# Mutating a nanobody against a DUF4274 domain-containing protein

The target is a DUF4274 domain-containing protein from Gammaproteobacteria: MATDTEILADTPSDDLRQLALTYNWDDGFSFPTRIADHPNCDLAVALELFWLANSDAVYLGDSHKTSYNTFSQTLANRILNNHYSIGSGSFELPLTKVQVYNFRQRGLPDIFPTNINGVQA

The starting nanobody, numbered sequentially rather than by an antibody scheme: QVKLQESGGGLVQPGESLTLSCAVSVRLSSVFAVGWYRQAPGKQREMVASIYSNGKIHYLDSVKGRFTVSRDNTKNTVKLQMNSLKPEDTAIYYCNAFIIEDTTATNYWGQGTQVTVSS

Computed backbone of the complex, before any changes:
């Protein structure tokens, strides 16, 4: 059974990220949309959502892997238009360097396959 | 090495203005975003204003209409005009650059400049 999860107006970005990571995506896009619309959803959380939802396949038109959905299209457009603030959070890309190269060759914009280092070295 | 140096902080009275300036050691046209964050004692660092490479600007809601961020790509400087200052604006202000290199994006920070708004 799914546990109800509450998103509040002041839910921190780190908590939004954890909610995305533990979400069962077979349950649809209603809850992820609440995350993507949240004022504390920063670029790192948005990128996490993008890859968790397989939005790369929607963006590239790969209907064999993922059906078209408005969530992924909206999220990709927001990321490309710099809708999301750059917060302090990190995003660890779930891809190898070879996979990143292949995505870029297929025309995926560079911002999507990018790690975010939240701390200056 | 990316280096950022802030200047222009100080002590002011409520309602007064300050201009912060930041010298950036790399070409501003090559960074993804540049701007200002602040941190008050005991609080988390928060974004105040950012300019993205596509020209979009984000402001913290509580400073909208009072603060204006700008950049000069020729001088490699970023400025924050702070008007109608309030005691809650008291913080250390940090210049920030967000730079994407290959597959990694990194935040770079200056040393910070103190802004104090007293009663």
């Amino acid at each position: 059974m799914a546990t109800d999860t509450e998103i509040l107006a002041d839910t921190p970005s780190d908590d939004l990220r954890q909610l995305a990571l533990t979400y069962n995506w077979d349950d649809g896009f209603s809850f992820p949309t609440r995350i993507a619309d949240h004022p504390n959803c920063d670029l790192a959380v948005a990128l996490e959502l993008f890859w968790l939802a397989n939005s790369d396949a929607v963006y590239l038109g790969d209907s064999h892997k993922t059906s078209y959905n408005t969530f992924s299209q909206t999220l990709a457009n927001r990321i490309l238009n710099n809708h999301y603030s750059i917060g302090s959070g990190s995003f660890e890309l779930p891809l190898t360097k070879v996979q990143v190269y292949n995505f870029r060759q297929r025309g995926l914009p560079d911002i999507f396959p990018t790690n975010i280092n939240g701390v200056q070295a | 090495q990316v280096k950022l140096q802030e200047s222009g902080g100080g002590l002011v009275q409520p309602g007064e203005s300050l201009t912060l300036s930041c010298a950036v050691s790399v070409r501003l046209s090559s960074v993804f975003a540049v701007g200002w964050y602040r941190q008050a004692p005991g609080k988390q660092r928060e974004m105040v204003a950012s300019i993205y490479s596509n020209g979009k600007i984000h402001y913290l809601d509580s400073v909208k209409g009072r603060f204006t961020v700008s950049r000069d790509n020729t001088k490699n400087t970023v400025k924050l005009q702070m008007n109608s200052l309030k005691p809650e604006d008291t913080a250390i202000y940090y210049c920030n650059a967000f730079i994407i290199e290959d597959t990694t994006a990194t935040n770079y920070w200056g040393q910070g400049t103190q802004v104090t708004v007293s009663s």

All structures and binding effects here are computed, and only experiments could confirm them.

Round 1. D102L and Y108L go into the binder's CDR3 together. Asp102 forms a salt bridge with target Lys97 and hydrogen-bonds through its backbone to target Arg104, while Tyr108 has no consistent partner. Upon this double mutation, the complex is predicted to form much less readily. The variant cannot be placed reliably on the target. Losing the charge pair is a plausible cost, but the two mutations cannot be judged separately.

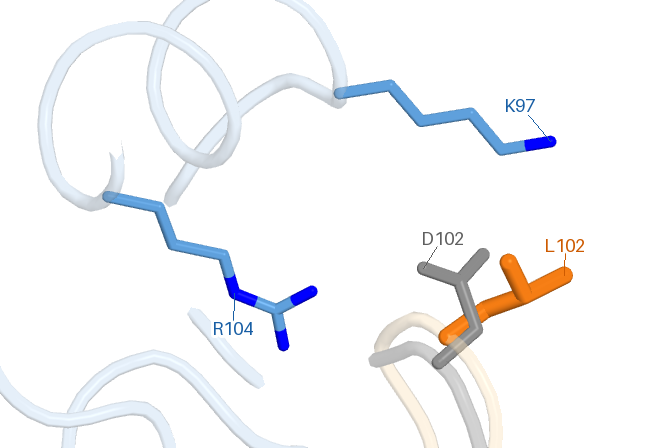
D102L beside target Lys97 and Arg104, with the old side chain in gray, the new one in orange and target residues in blue. Here and below, any dashes link polar atoms that lie close in one sampled model; the text counts only contacts that most of the models share.

Round 2. I100E puts a charge in CDR3 where isoleucine only brushes target Ile111 and Thr114. The variant is one to drop, with far worse predicted binding than the starting design. Its position on the target is uncertain, but a carboxylate is costly to strip of water and may sit badly beside the nonpolar Ile111.

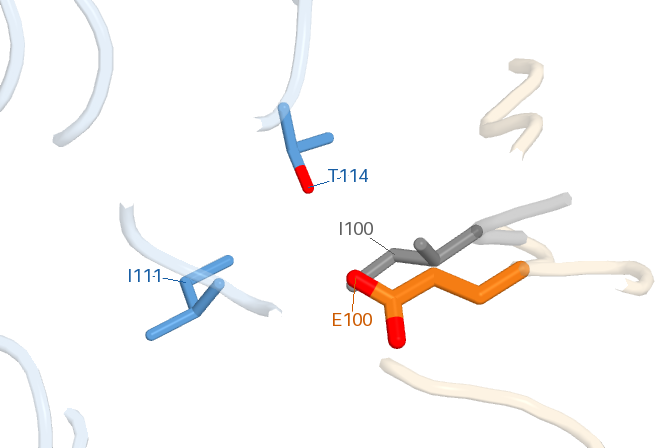
I100E laid onto the earlier design's pose, with target Ile111 and Thr114.

Round 3. H58I replaces a CDR2 histidine that lies against target His83 and hydrogen-bonds to target Ser85 and the backbone of target Asn82. The mutant is expected to bind less avidly than the starting design. No dependable model of the complex emerges. Isoleucine's side chain can make neither hydrogen bond, which probably matters along this polar loop.

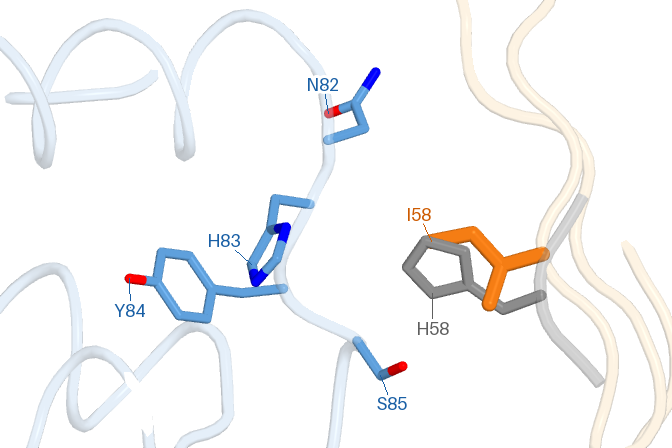
H58I with target Asn82, His83, Tyr84 and Ser85.

Round 4. H58Y changes the same histidine, the partner of target Asn82, His83 and Ser85, while T106L changes a CDR3 threonine that grazes target Asn117. Together they leave the binder's predicted hold much looser than that of the starting design. The new contacts are too uncertain to read. Tyrosine may be too long to reproduce the histidine's bonds, though Leu106 could equally be responsible.

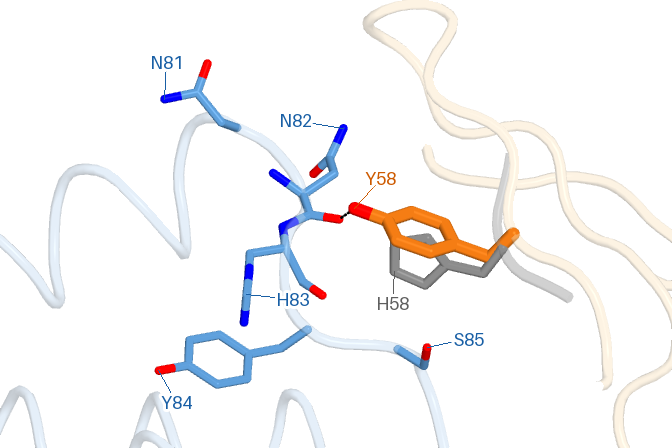
H58Y with target Asn81, Asn82, His83, Tyr84 and Ser85.

Round 5. T106P alters only that threonine at the edge of target Asn117. Placed in the starting design, it shifts computed binding very unfavorably, and the binder finds no well-defined seat. Its neighbor Ala105 pairs backbone to backbone with target Asn115 and Asn117. Proline, which lacks an amide hydrogen and restricts the chain, may distort that pairing.

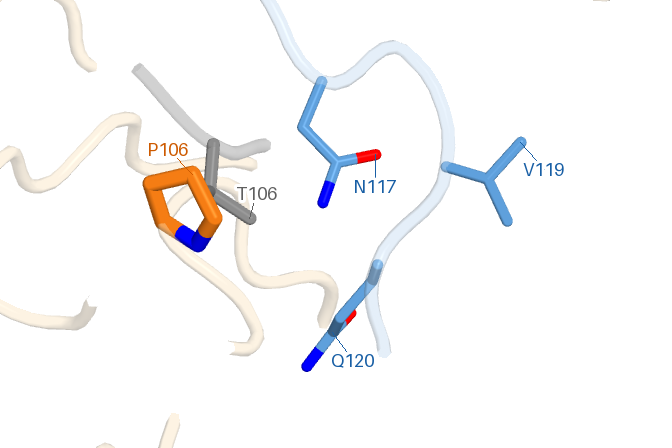
T106P laid onto the earlier design's pose, with target Asn117, Val119 and Gln120.

Round 6. K56L and D102W remove two binder charges: Lys56 in CDR2 rests against target Asn82, and Asp102 engages target Lys97 and Arg104. The pair is unfavorable for predicted binding, so the starting design stays. Leu56 only skims target Asn81 and Asn82. Trp102 keeps the backbone bond to Arg104 and leans on Lys97 without a salt bridge. Binder Tyr52 and His58 each lose a hydrogen bond, while binder Asn107 gains one to target Gly87. The added hydrophobic surface apparently fails to repay the polar losses, though neither mutation can be singled out.

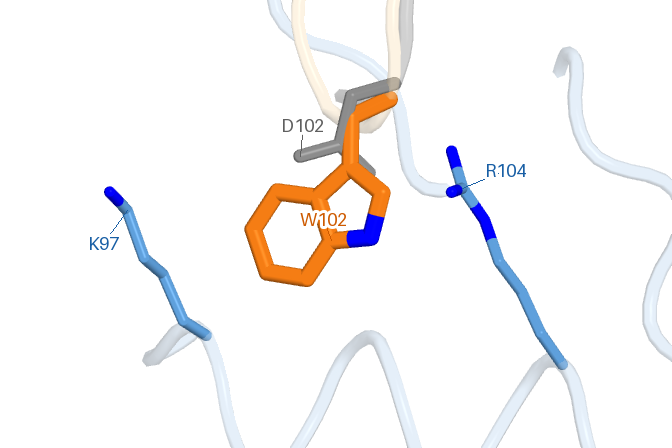
D102W with target Lys97 and Arg104.

Round 7. F32Y adds a hydroxyl to a CDR1 ring that sits against target Ile111. With this mutation, the complex is predicted to form more readily, and the variant becomes the best design so far. Tyr32 keeps Ile111, reaches target Ile86 and hydrogen-bonds to target Asn82. Binder Lys56 also gains a bond to the backbone of target Asn81. These contacts may contribute, although the benefit could also come from how the loops settle once phenylalanine is replaced.

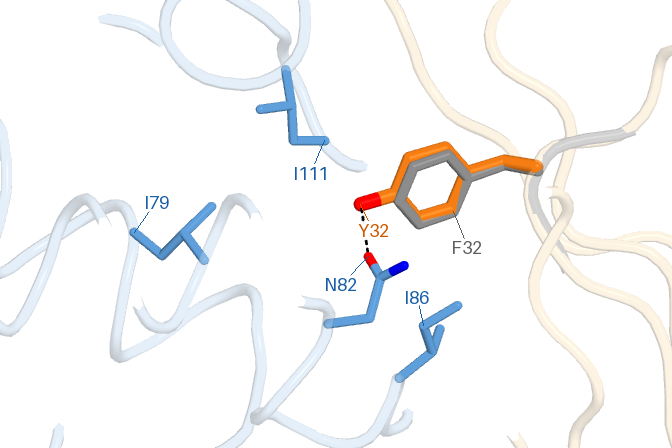
F32Y with target Ile79, Asn82, Ile86 and Ile111.

Round 8. Y52F and T103S each trim a small group. In CDR2, Tyr52 covers target Asn82 and Ile86 and bonds to the backbone of target Tyr84; in CDR3, Thr103 touches target Val100 and bonds through its backbone to target Asn115. This variant is a keeper, predicted to bind far better than the best design so far, and both mutations carry forward. Phe52 retains the packing without the hydrogen bond. Ser103 gives up Val100, keeps Asn115 and bonds to target Arg104, which loses its links to binder Asp102. A plain ring may be easier to bury at 52, or serine may fit better at 103, but the credit cannot be divided.

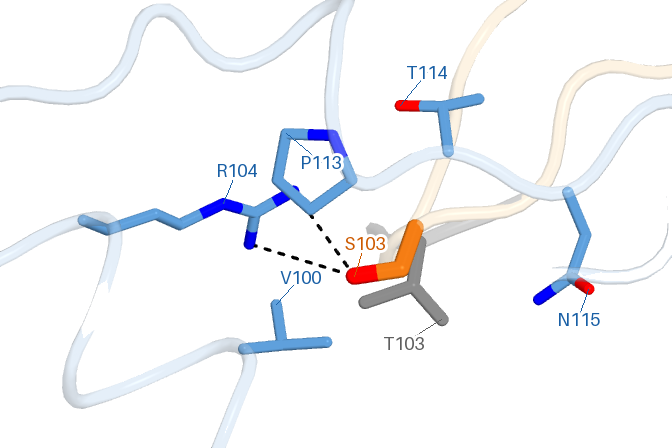
T103S with target Val100, Arg104, Pro113, Thr114 and Asn115.

Round 9. I100H and T104Y bring two rings into CDR3, where Ile100 now rests on target Thr114 and Thr104 on target Asn115. The mutant is expected to bind much less avidly than the best design so far. Both new residues keep those partners, and His100 even adds a hydrogen bond to Thr114. However, binder Ser103 loses target Arg104 and binder Ala105 loses target Ile116, suggesting that one or both rings unsettle the loop.

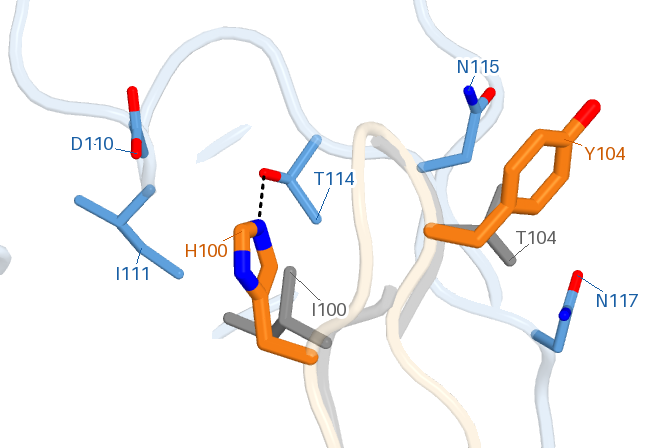
T104Y and I100H with target Asp110, Ile111, Thr114, Asn115 and Asn117.

Round 10. F52I swaps the binder ring lying over target Asn82 and Ile86 for a branched aliphatic chain. It leaves the modelled grip far looser than in the best design so far. Ile52 keeps only Asn82, and the binder shifts on the target. New contacts appear with target Leu80, Asn81 and Ile111, but binder Tyr32 and Asn54 both lose their hydrogen bonds to Asn82. The flat ring probably helps hold this part of the interface in register.

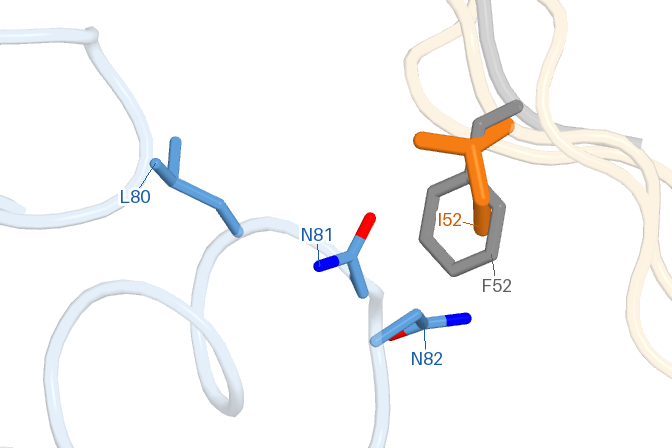
F52I with target Leu80, Asn81 and Asn82, the old binder laid onto the new pose.

Round 11. N107H changes a residue late in CDR3 that touches target Val119. In the best design so far, it shifts predicted binding favorably and is retained. His107 spans target Gly118 and Val119. In the binder's framework, Tyr37 settles against target Gly87 and the Arg45 backbone bonds to target Ser88, while in CDR3, Phe98 loses target Leu43 and Thr106 its bond to target Asn117. A flat, polar ring likely suits the exposed backbone around a glycine.

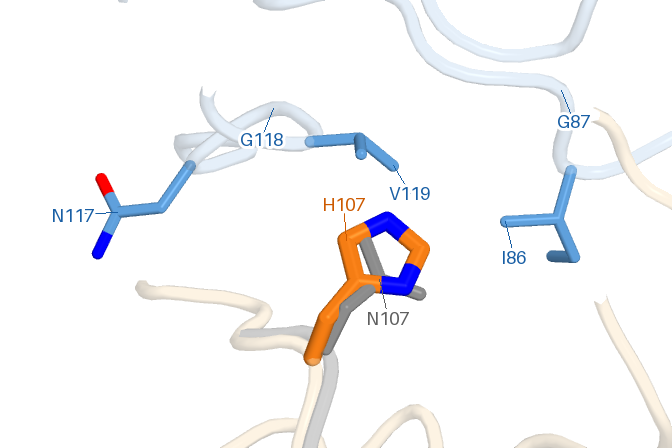
N107H with target Ile86, Gly87, Asn117, Gly118 and Val119.

Round 12. F98Y adds a hydroxyl to the CDR3 phenylalanine that contacts target Ile86 and Ile116. The mutation is computed to be unfavorable for binding, and Phe98 stays. Tyr98 keeps Ile86 and bonds to the backbone of target Asn117, but leaves Ile116. Binder Ala33 also loses Ile86, and binder Tyr37 loses target Gly87. Satisfying the hydroxyl seems to cost more in fit than the bond returns.

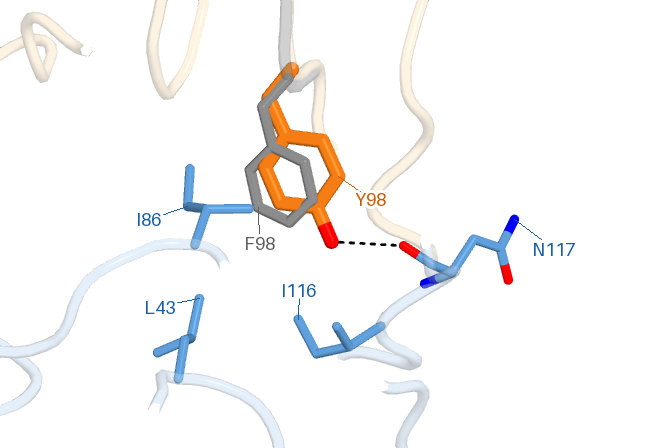
F98Y with target Leu43, Ile86, Ile116 and Asn117.

Round 13. H107L puts leucine in place of the binder histidine lying along target Gly118 and Val119. Upon this mutation, the complex is predicted to form far less readily than with the best design so far. Leu107 contacts target Ile86 instead, while binder Tyr32 and Ala33 lose that residue, and binder Tyr37 moves its hydrogen bond from the target backbone at Gly87 to Ile86. Leucine appears to crowd an occupied hydrophobic patch while leaving the histidine's site uncovered.

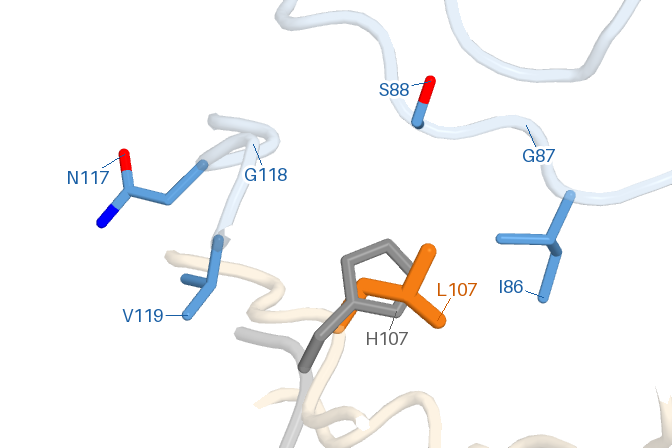
H107L with target Ile86, Gly87, Ser88, Asn117, Gly118 and Val119.

Round 14. S103N lengthens the CDR3 serine that bonds to target Arg104 and, through its backbone, to target Asn115. The variant brings no predicted gain or loss, so serine stays. Asn103 keeps the Asn115 bonds but not the one to Arg104, which the backbone of binder Asp102 picks up. Either the exchange is even, or the serine's bond is worth little.

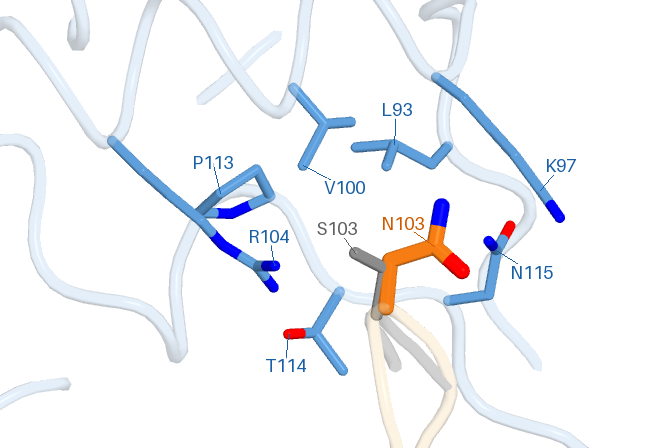
S103N with target Leu93, Lys97, Val100, Arg104, Pro113, Thr114 and Asn115.

Round 15. S103G removes the side chain from the same serine, the partner of target Arg104 and Asn115. The mutant is expected to bind about as well as the best design so far, and is not adopted. Gly103 retains only the backbone-to-backbone bond with Asn115. Every residue modelled here shares that bond, so the main chain probably matters more than the link to Arg104.

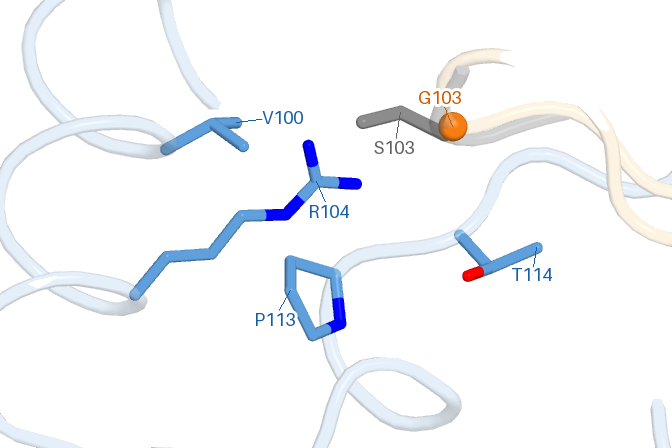
S103G with target Val100, Arg104, Pro113 and Thr114.

Round 16. Y32P replaces the CDR1 tyrosine that bonds to target Asn82 and lies against target Ile86 and Ile111. It leaves the predicted hold about as it was, and Tyr32 stays. Pro32 makes no lasting contact. Binder Met47 gains target Ser85 and binder Phe98 regains target Leu43, while binder Arg45 and His58 each lose a hydrogen bond. The contacts do not readily explain this tolerance, but the tyrosine's interactions appear dispensable in this background.

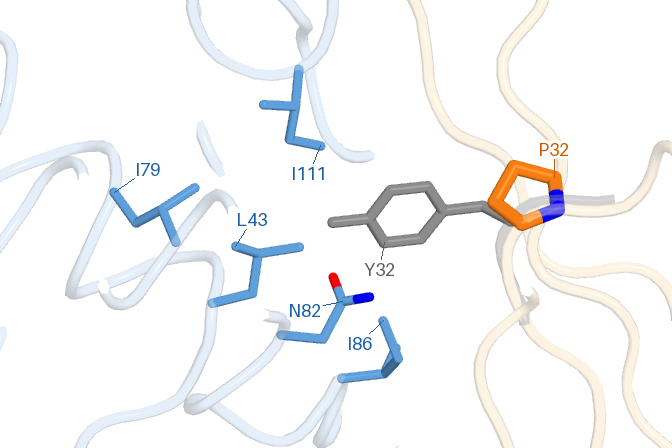
Y32P with target Leu43, Ile79, Asn82, Ile86 and Ile111.

Round 17. F98W enlarges the binder ring that meets target Ile86 and Ile116. Placed in the best design so far, it shifts computed binding sharply for the worse. Trp98 keeps both partners and adds target Leu43 and Ile111, yet binder Ala33, Arg45 and His107 lose contacts with target Ile86, Ser88 and Gly118, respectively. The indole may act as a wedge, touching more itself while lifting other residues away.

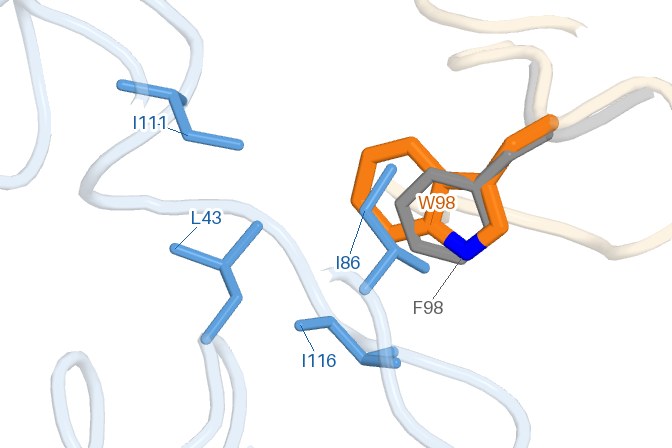
F98W with target Leu43, Ile86, Ile111 and Ile116.

Round 18. F98I puts a smaller, branched side chain where the binder's phenylalanine meets target Ile86 and Ile116. It is unfavorable for predicted binding and is not kept. Ile98 reaches only Ile86, and binder Ala33, Tyr37 and His107 lose packing against target Ile86, Gly87 and Gly118, respectively. Isoleucine is probably too short to span the patch, and hydrogen bonds gained elsewhere do not appear to compensate.

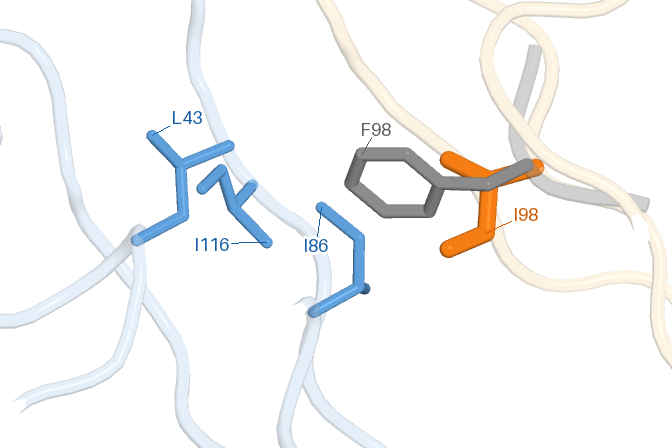
F98I with target Leu43, Ile86 and Ile116.

The best design overall carries F32Y, Y52F, T103S and N107H. It is predicted to bind far better than the starting nanobody, and its interface is modelled with confidence.

Its sequence: QVKLQESGGGLVQPGESLTLSCAVSVRLSSVYAVGWYRQAPGKQREMVASIFSNGKIHYLDSVKGRFTVSRDNTKNTVKLQMNSLKPEDTAIYYCNAFIIEDSTATHYWGQGTQVTVSS

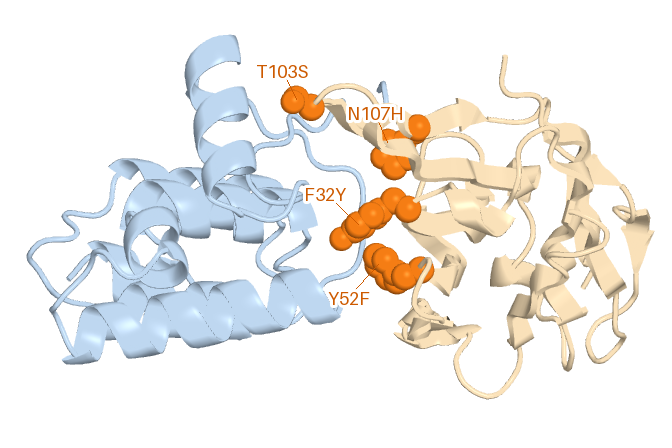
The whole final complex, with the target in pale blue, the binder in pale orange and the side chains that differ from the start as orange spheres.

The predictions favor a binder that holds two target loop segments, Asn82 to Ser88 and Ile111 to Val119, and surrounds target Ile86 with closely fitted side chains. Phenylalanine is the preferred residue at binder position 98, where it bridges target Ile86 and Ile116; the larger, smaller and hydroxylated replacements all fare worse. Position 52 appears to need an aromatic ring, and has phenylalanine in the best design. Histidine suits position 58, where it hydrogen-bonds along target Asn82 to Ser85, and position 107, where it covers target Gly118 and Val119. Tyrosine improves on phenylalanine at 32, although proline does about as well in the final background.

In CDR3, the predictions favor preserving the backbone pairing of binder residues 103 and 105 with target Asn115 and Asn117, with serine, asparagine or glycine all acceptable at 103 and isoleucine retained at 100. They argue against glutamate at 100, proline at 106 and branched aliphatic replacements for the rings at 52, 58, 98 and 107. An extra contact at one position tends not to improve predicted binding when other residues lose theirs to make room for it.